The target was a bacterial YCII-related domain-containing protein, possibly a single domain of it. Its site was a mostly helical surface with adjoining loops, and the binder was an antibody Fv. All structures and outcomes described here were computed, and none was measured. Numbering is sequential along each chain.

Target sequence: MKFIINVIDDQSNSGRPAEMAEINKFNDQLRVNGQFIFAGGLASPESADVIDNRNDANLSTGKPLFANKENFSGFWLIQAESIDVARKLAFAGSKACNRKVELRPLLG

Starting Fv: VH: EVQLVQSGAEVKKPGSSVKVSCKASGYTSTSGFNYWVRQAPGQGLEWIGEIVVVNGNTNYNQKFKDRATLTVDKSTSTAYMELSSLRSEDTAVYYCARLEFPEDSDEARHIWGQGTLVTVSS VL: DIQMTQSPSSVSASVGDRVTITCKASQGISGRYAWYQQKPGKSPKLLIYAASDLASGVPSRFSDSGSGTDFTLTISSLQPEDFATYFCQQIFEFPFTFGGGTKVEIK

In the starting model, heavy Phe101 lay against target Lys25, Asp28, Gln29 and Val32, and heavy Phe33 against target Arg31 and Val32. Heavy Glu50 and Asp106 formed salt bridges with target Arg31 and Lys25, respectively, while the light chain made polar contacts with target Asn24 and Asp28. Each candidate was made from, and compared with, the best design so far, termed the parent sequence.

## Candidate 1

Mutating heavy valine 52 to isoleucine and light arginine 32 to tyrosine was predicted to weaken binding greatly. Light Arg32 had hydrogen-bonded to target Asn24 and paired with target Asp28, whereas heavy Val52 only grazed the target. The candidate could not be placed reliably, so either lost charge or added bulk may have contributed.

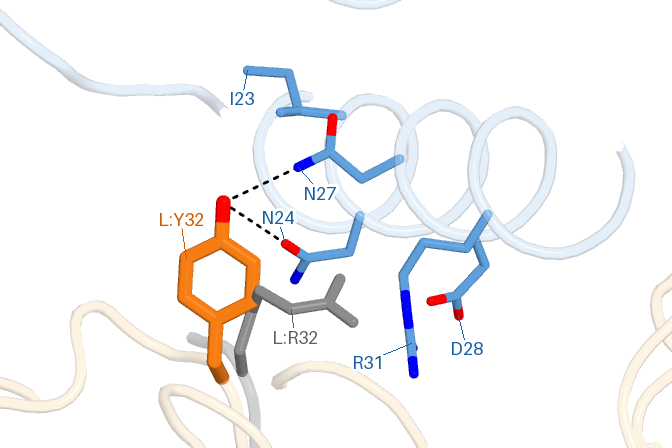
Light arginine 32 to tyrosine, with the old side chain gray, the new one orange, and target Ile23, Asn24, Asn27, Asp28 and Arg31 blue. These views use one predicted model apiece and draw its polar contacts as dashes; a bond that most other predictions lack is treated as absent in the text.

## Candidate 2

With heavy asparagine 55 to aspartate, the modelled interface deteriorated sharply. This CDR-H2 asparagine had made only marginal contact with target Gly34 and Gln79, which did not explain why an acid of similar size left no dependable pose.

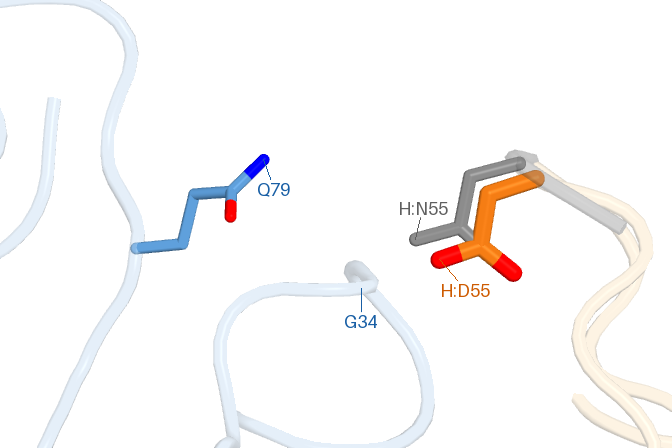
Heavy asparagine 55 to aspartate, with target Gly34 and Gln79.

## Candidate 3

Heavy serine 31 to lysine and light glycine 31 to tyrosine improved the modelled interface, and both were carried forward. The lysine rested against target Val32, which the serine had only brushed. The tyrosine kept the backbone hydrogen bond to target Asn24 and added packing against target Met20. Together, the new nonpolar contacts apparently outweighed a lost backbone hydrogen bond between heavy Gly32 and target Val32.

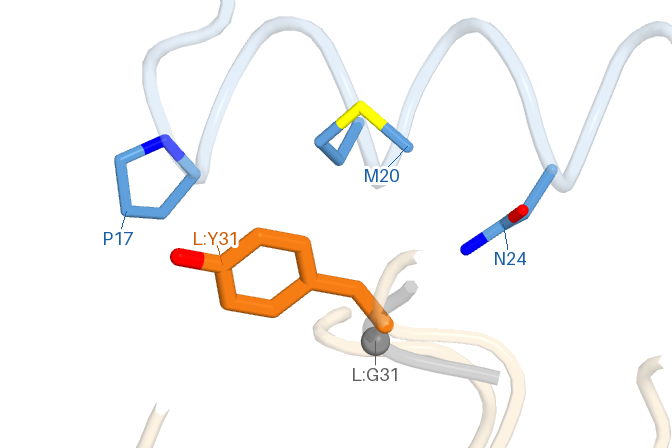
Light glycine 31 to tyrosine, with target Pro17, Met20 and Asn24.

## Candidate 4

Changing heavy lysine 31 to asparagine and heavy phenylalanine 101 to tryptophan was predicted to weaken binding severely. Both original residues had packed against target Val32, and no reliable pose remained. The larger indole may have fitted the helix poorly, although its effect was not isolated.

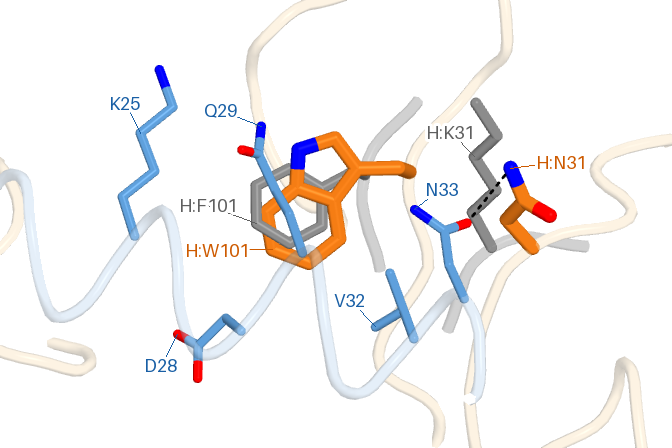
Heavy phenylalanine 101 to tryptophan and lysine 31 to asparagine, with target Lys25, Asp28, Gln29, Val32 and Asn33.

## Candidate 5

Heavy valine 54 to tryptophan caused a large deterioration of the modelled interface. The valine had sat against target Asn33, at the end of the helix. The candidate's placement was uncertain, possibly because this edge could not accommodate a large ring.

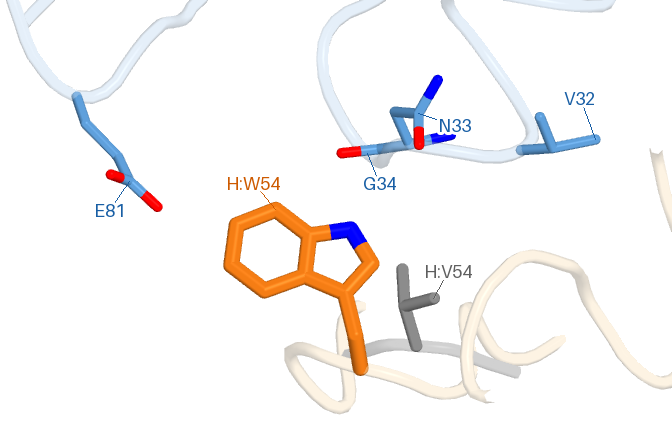
Heavy valine 54 to tryptophan, with target Val32, Asn33, Gly34 and Glu81.

## Candidate 6

Combining heavy phenylalanine 101 to glutamine with light arginine 32 to leucine greatly weakened predicted binding. No trustworthy pose emerged. The pair removed both the ring lying along the target helix and a side chain that hydrogen-bonded to target Asn24, and either loss could have mattered.

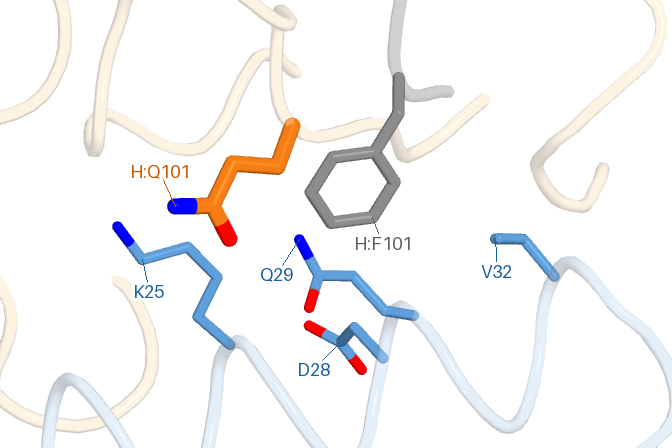
Heavy phenylalanine 101 to glutamine, laid onto the earlier design's pose, with target Lys25, Asp28, Gln29 and Val32.

## Candidate 7

Light arginine 32 to tyrosine, made alone, was predicted to weaken binding. Tyrosine preserved the packing against target Asn24 but lost the hydrogen bond, suggesting that this CDR-L1 position depended on polar chemistry as well as shape.

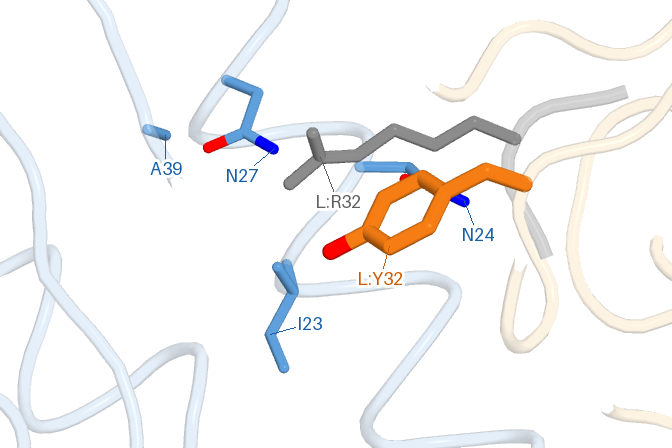
Light arginine 32 to tyrosine, with target Ile23, Asn24, Asn27 and Ala39.

## Candidate 8

On mutation of heavy valine 54 to tyrosine, the modelled interface deteriorated. Packing against target Asn33 gave way to glancing contact, and heavy Phe101 lost its contact with target Lys25. As with tryptophan, an aromatic ring seemed to suit this position less than compact valine.

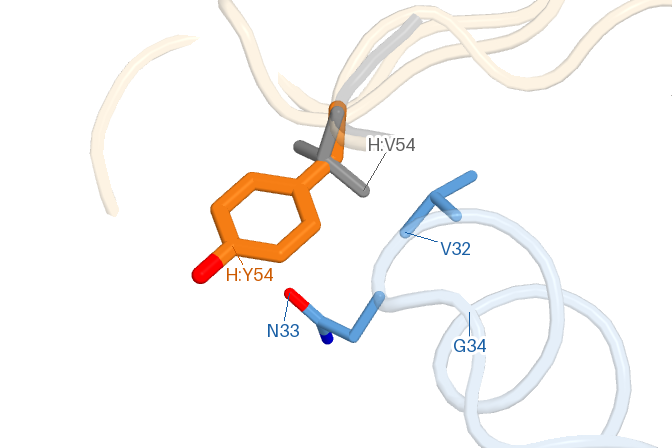
Heavy valine 54 to tyrosine, with target Val32, Asn33 and Gly34.

## Candidate 9

Heavy glycine 32 to alanine was predicted to strengthen binding and entered the parent sequence. Both residues merely skimmed target Val32, so contacts did not explain the gain. Alanine restricts the backbone more than glycine and may have steadied CDR-H1.

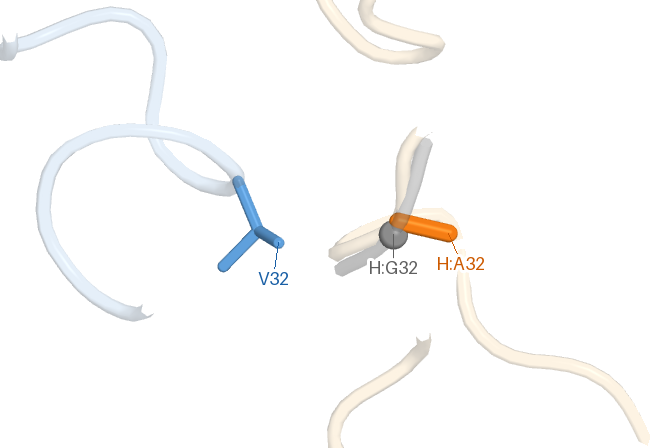
Heavy glycine 32 to alanine, with target Val32.

## Candidate 10

With heavy threonine 30 to valine and light tyrosine 31 to serine, the modelled interface deteriorated. Heavy position 30 remained peripheral. Light Tyr31 had covered target Pro17 and Met20 and made a backbone hydrogen bond to target Asn24, whereas serine kept only faint contact. That loss was the likelier cause, though the mutations were not separated.

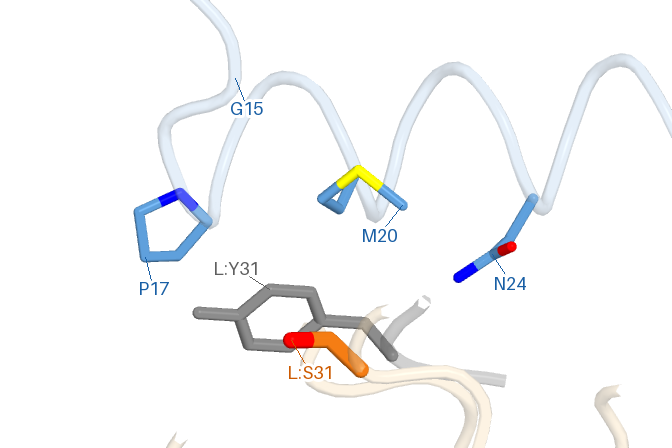
Light tyrosine 31 to serine, with target Gly15, Pro17, Met20 and Asn24.

## Candidate 11

Heavy threonine 30 to asparagine and heavy phenylalanine 33 to isoleucine together improved the modelled interface, giving a new parent sequence. Heavy Asn30 stayed marginal, heavy Ile33 retained the packing against target Arg31 and Val32, and heavy Leu99 gained contact with target Val32. The smaller side chain at heavy position 33 may have let CDR-H3 settle closer, but neither mutation was tested alone.

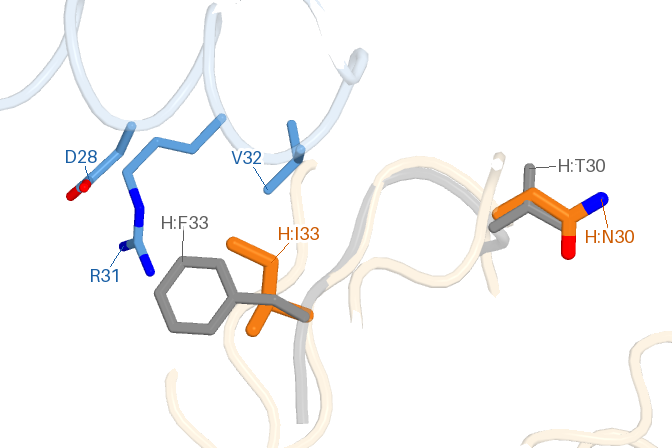
Heavy phenylalanine 33 to isoleucine and threonine 30 to asparagine, with target Asp28, Arg31 and Val32.

## Candidate 12

Pairing heavy phenylalanine 101 to tyrosine with light arginine 32 to glutamine was predicted to weaken binding greatly. Target Lys25 lost both its contact with the ring and the salt bridge it made with heavy Glu107 in this parent sequence. Glutamine lay against target Asn24 without the arginine's hydrogen bond or its salt bridge to target Asp28. Both chains thus gave up charge pairing, which may explain the size of the effect.

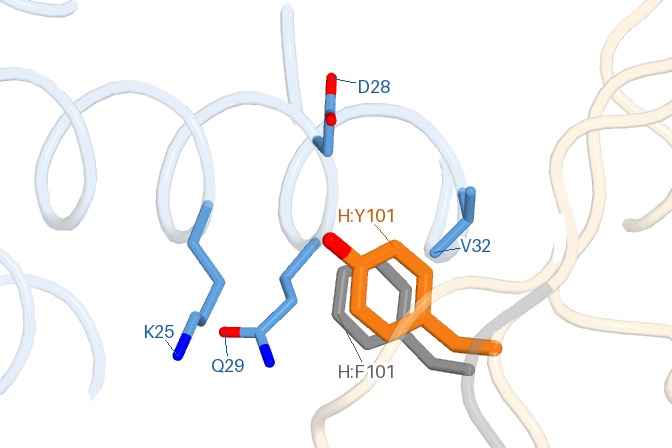
Heavy phenylalanine 101 to tyrosine, with target Lys25, Asp28, Gln29 and Val32.

## Candidate 13

Heavy aspartate 106 to proline and light phenylalanine 96 to serine weakened predicted binding. In this parent sequence, heavy Asp106 only grazed target Lys25 and Gln29, as did the proline. Light Phe96 had packed against target Arg31, whereas serine made no persistent contact. The missing ring was a plausible cause, although proline might also have strained CDR-H3.

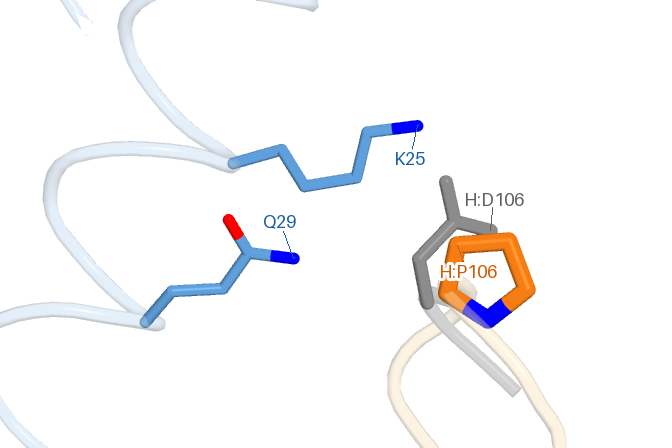
Heavy aspartate 106 to proline, with target Lys25 and Gln29.

## Candidate 14

After mutation of heavy valine 52 to phenylalanine, the modelled interface deteriorated severely. The ring packed against target Arg31, which valine had scarcely reached, but heavy Leu99 lost its contact with target Val32. Extra bulk in CDR-H2 apparently came at the expense of the neighbouring fit.

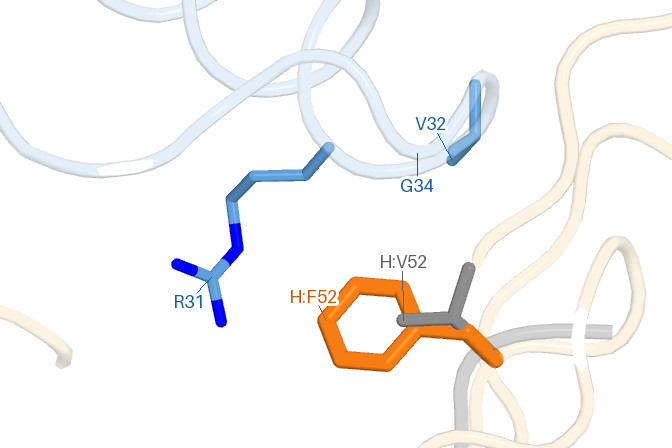
Heavy valine 52 to phenylalanine, with target Arg31, Val32 and Gly34.

## Candidate 15

Heavy phenylalanine 101 to tyrosine, on its own, was predicted to weaken binding. The ring still met target Asp28, Gln29 and Val32, but target Lys25 again lost both the ring and heavy Glu107, suggesting that even an added hydroxyl disturbed the fit. The penalty was smaller than in candidate 12, implying that light Gln32 had contributed there.

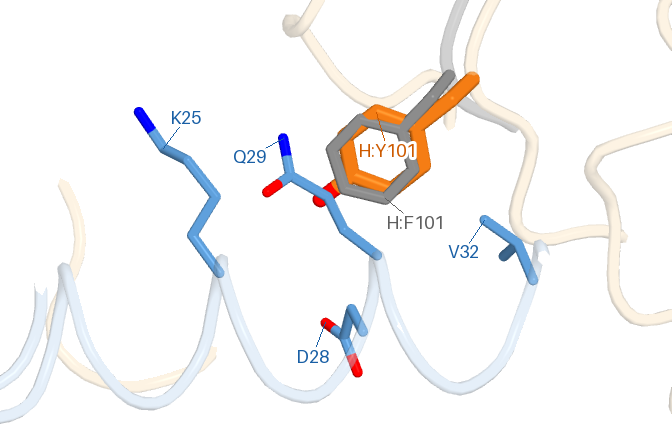
Heavy phenylalanine 101 to tyrosine, with target Lys25, Asp28, Gln29 and Val32.

## Candidate 16

With light arginine 32 to histidine, the modelled interface deteriorated. Histidine kept a hydrogen bond to target Asn24 but not the salt bridge to target Asp28, and heavy Glu107 no longer paired with target Lys25. A shorter, mostly neutral side chain appeared insufficient, even though it removed a like charge near target Arg31.

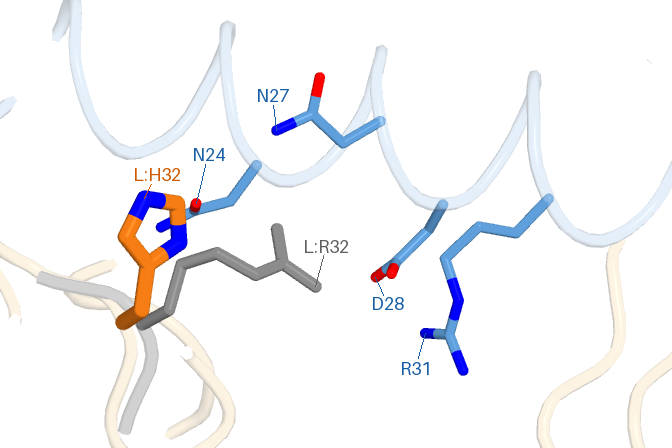
Light arginine 32 to histidine, with target Asn24, Asn27, Asp28 and Arg31.

## Candidate 17

Heavy valine 52 to glutamate and light alanine 50 to tyrosine were predicted to weaken binding sharply. Glutamate stayed peripheral. Tyrosine added packing against target Lys25 and Asp28 and a hydrogen bond to the latter, while light Asp53 paired with target Lys25. However, the alanine's backbone hydrogen bond to target Asn24 disappeared, heavy Leu99 released target Val32, and heavy Phe101 and Glu107 released target Lys25. The new contacts may have displaced CDR-H3, but neither mutation was isolated.

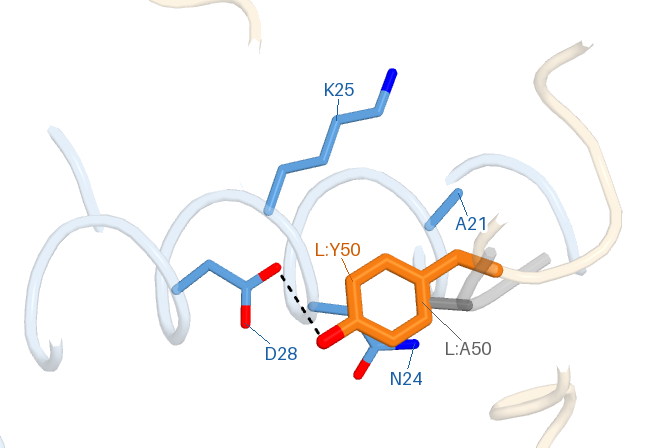
Light alanine 50 to tyrosine, with target Ala21, Asn24, Lys25 and Asp28.

## Candidate 18

Light arginine 32 to phenylalanine made the modelled interface deteriorate. The ring rested against target Asn24 but could supply neither the arginine's hydrogen bond nor its salt bridge. Light Tyr31 and Ala50 also lost their backbone hydrogen bonds to target Asn24, suggesting wider disruption of this polar network.

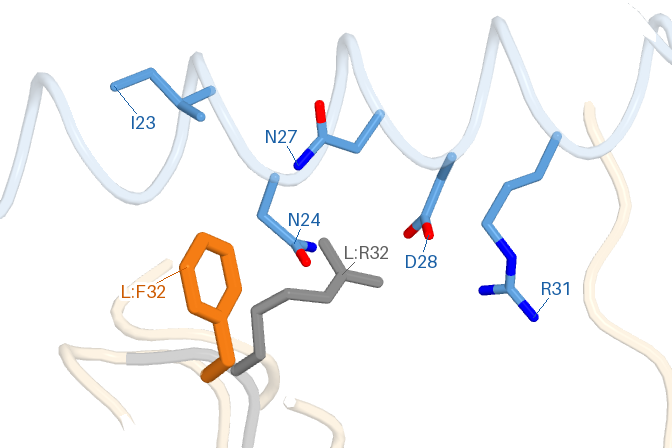
Light arginine 32 to phenylalanine, with target Ile23, Asn24, Asn27, Asp28 and Arg31.

## Best design and interface preferences

Candidate 11 was the best overall, with a confidently modelled interface that was greatly improved over the start. It carried the mutated residues heavy Asn30, Lys31, Ala32 and Ile33 and light Tyr31.

Final Fv: VH: EVQLVQSGAEVKKPGSSVKVSCKASGYTSNKAINYWVRQAPGQGLEWIGEIVVVNGNTNYNQKFKDRATLTVDKSTSTAYMELSSLRSEDTAVYYCARLEFPEDSDEARHIWGQGTLVTVSS VL: DIQMTQSPSSVSASVGDRVTITCKASQGISYRYAWYQQKPGKSPKLLIYAASDLASGVPSRFSDSGSGTDFTLTISSLQPEDFATYFCQQIFEFPFTFGGGTKVEIK

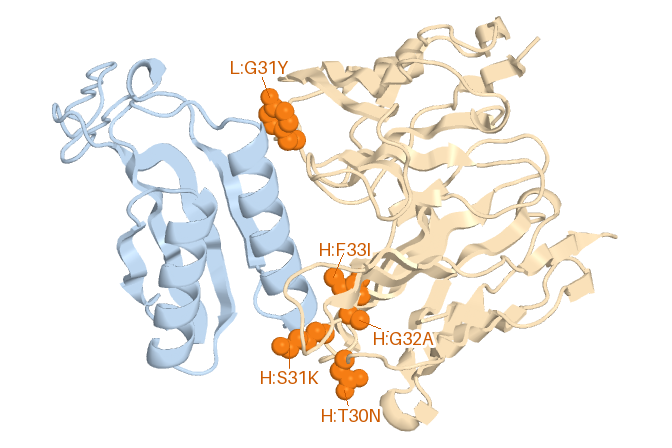
The final complex, with the target pale blue, the binder pale orange, and side chains that differ from the start as orange spheres.

The predictions favored close nonpolar packing around target Val32, supplied by heavy Ile33, Leu99 and Phe101 alongside heavy Lys31, with alanine preferred to glycine at heavy position 32. In the light chain, they favored a tyrosine at position 31 over target Pro17 and Met20, and a long, positive arginine at position 32 linking target Asn24 and Asp28. The backbones of light Tyr31 and Ala50 also held target Asn24, and light Tyr49 hydrogen-bonded to target Asp28. Acidic heavy Glu50 and Glu107 matched target Arg31 and Lys25, respectively, with the ring of light Phe96 against target Arg31.

The predictions disfavored aromatic residues in place of the compact valines at heavy positions 52 and 54, aspartate at heavy position 55, and every candidate that replaced heavy Phe101 or light Arg32. Bulk that gained local contacts while loosening CDR-H3 was likewise disfavored.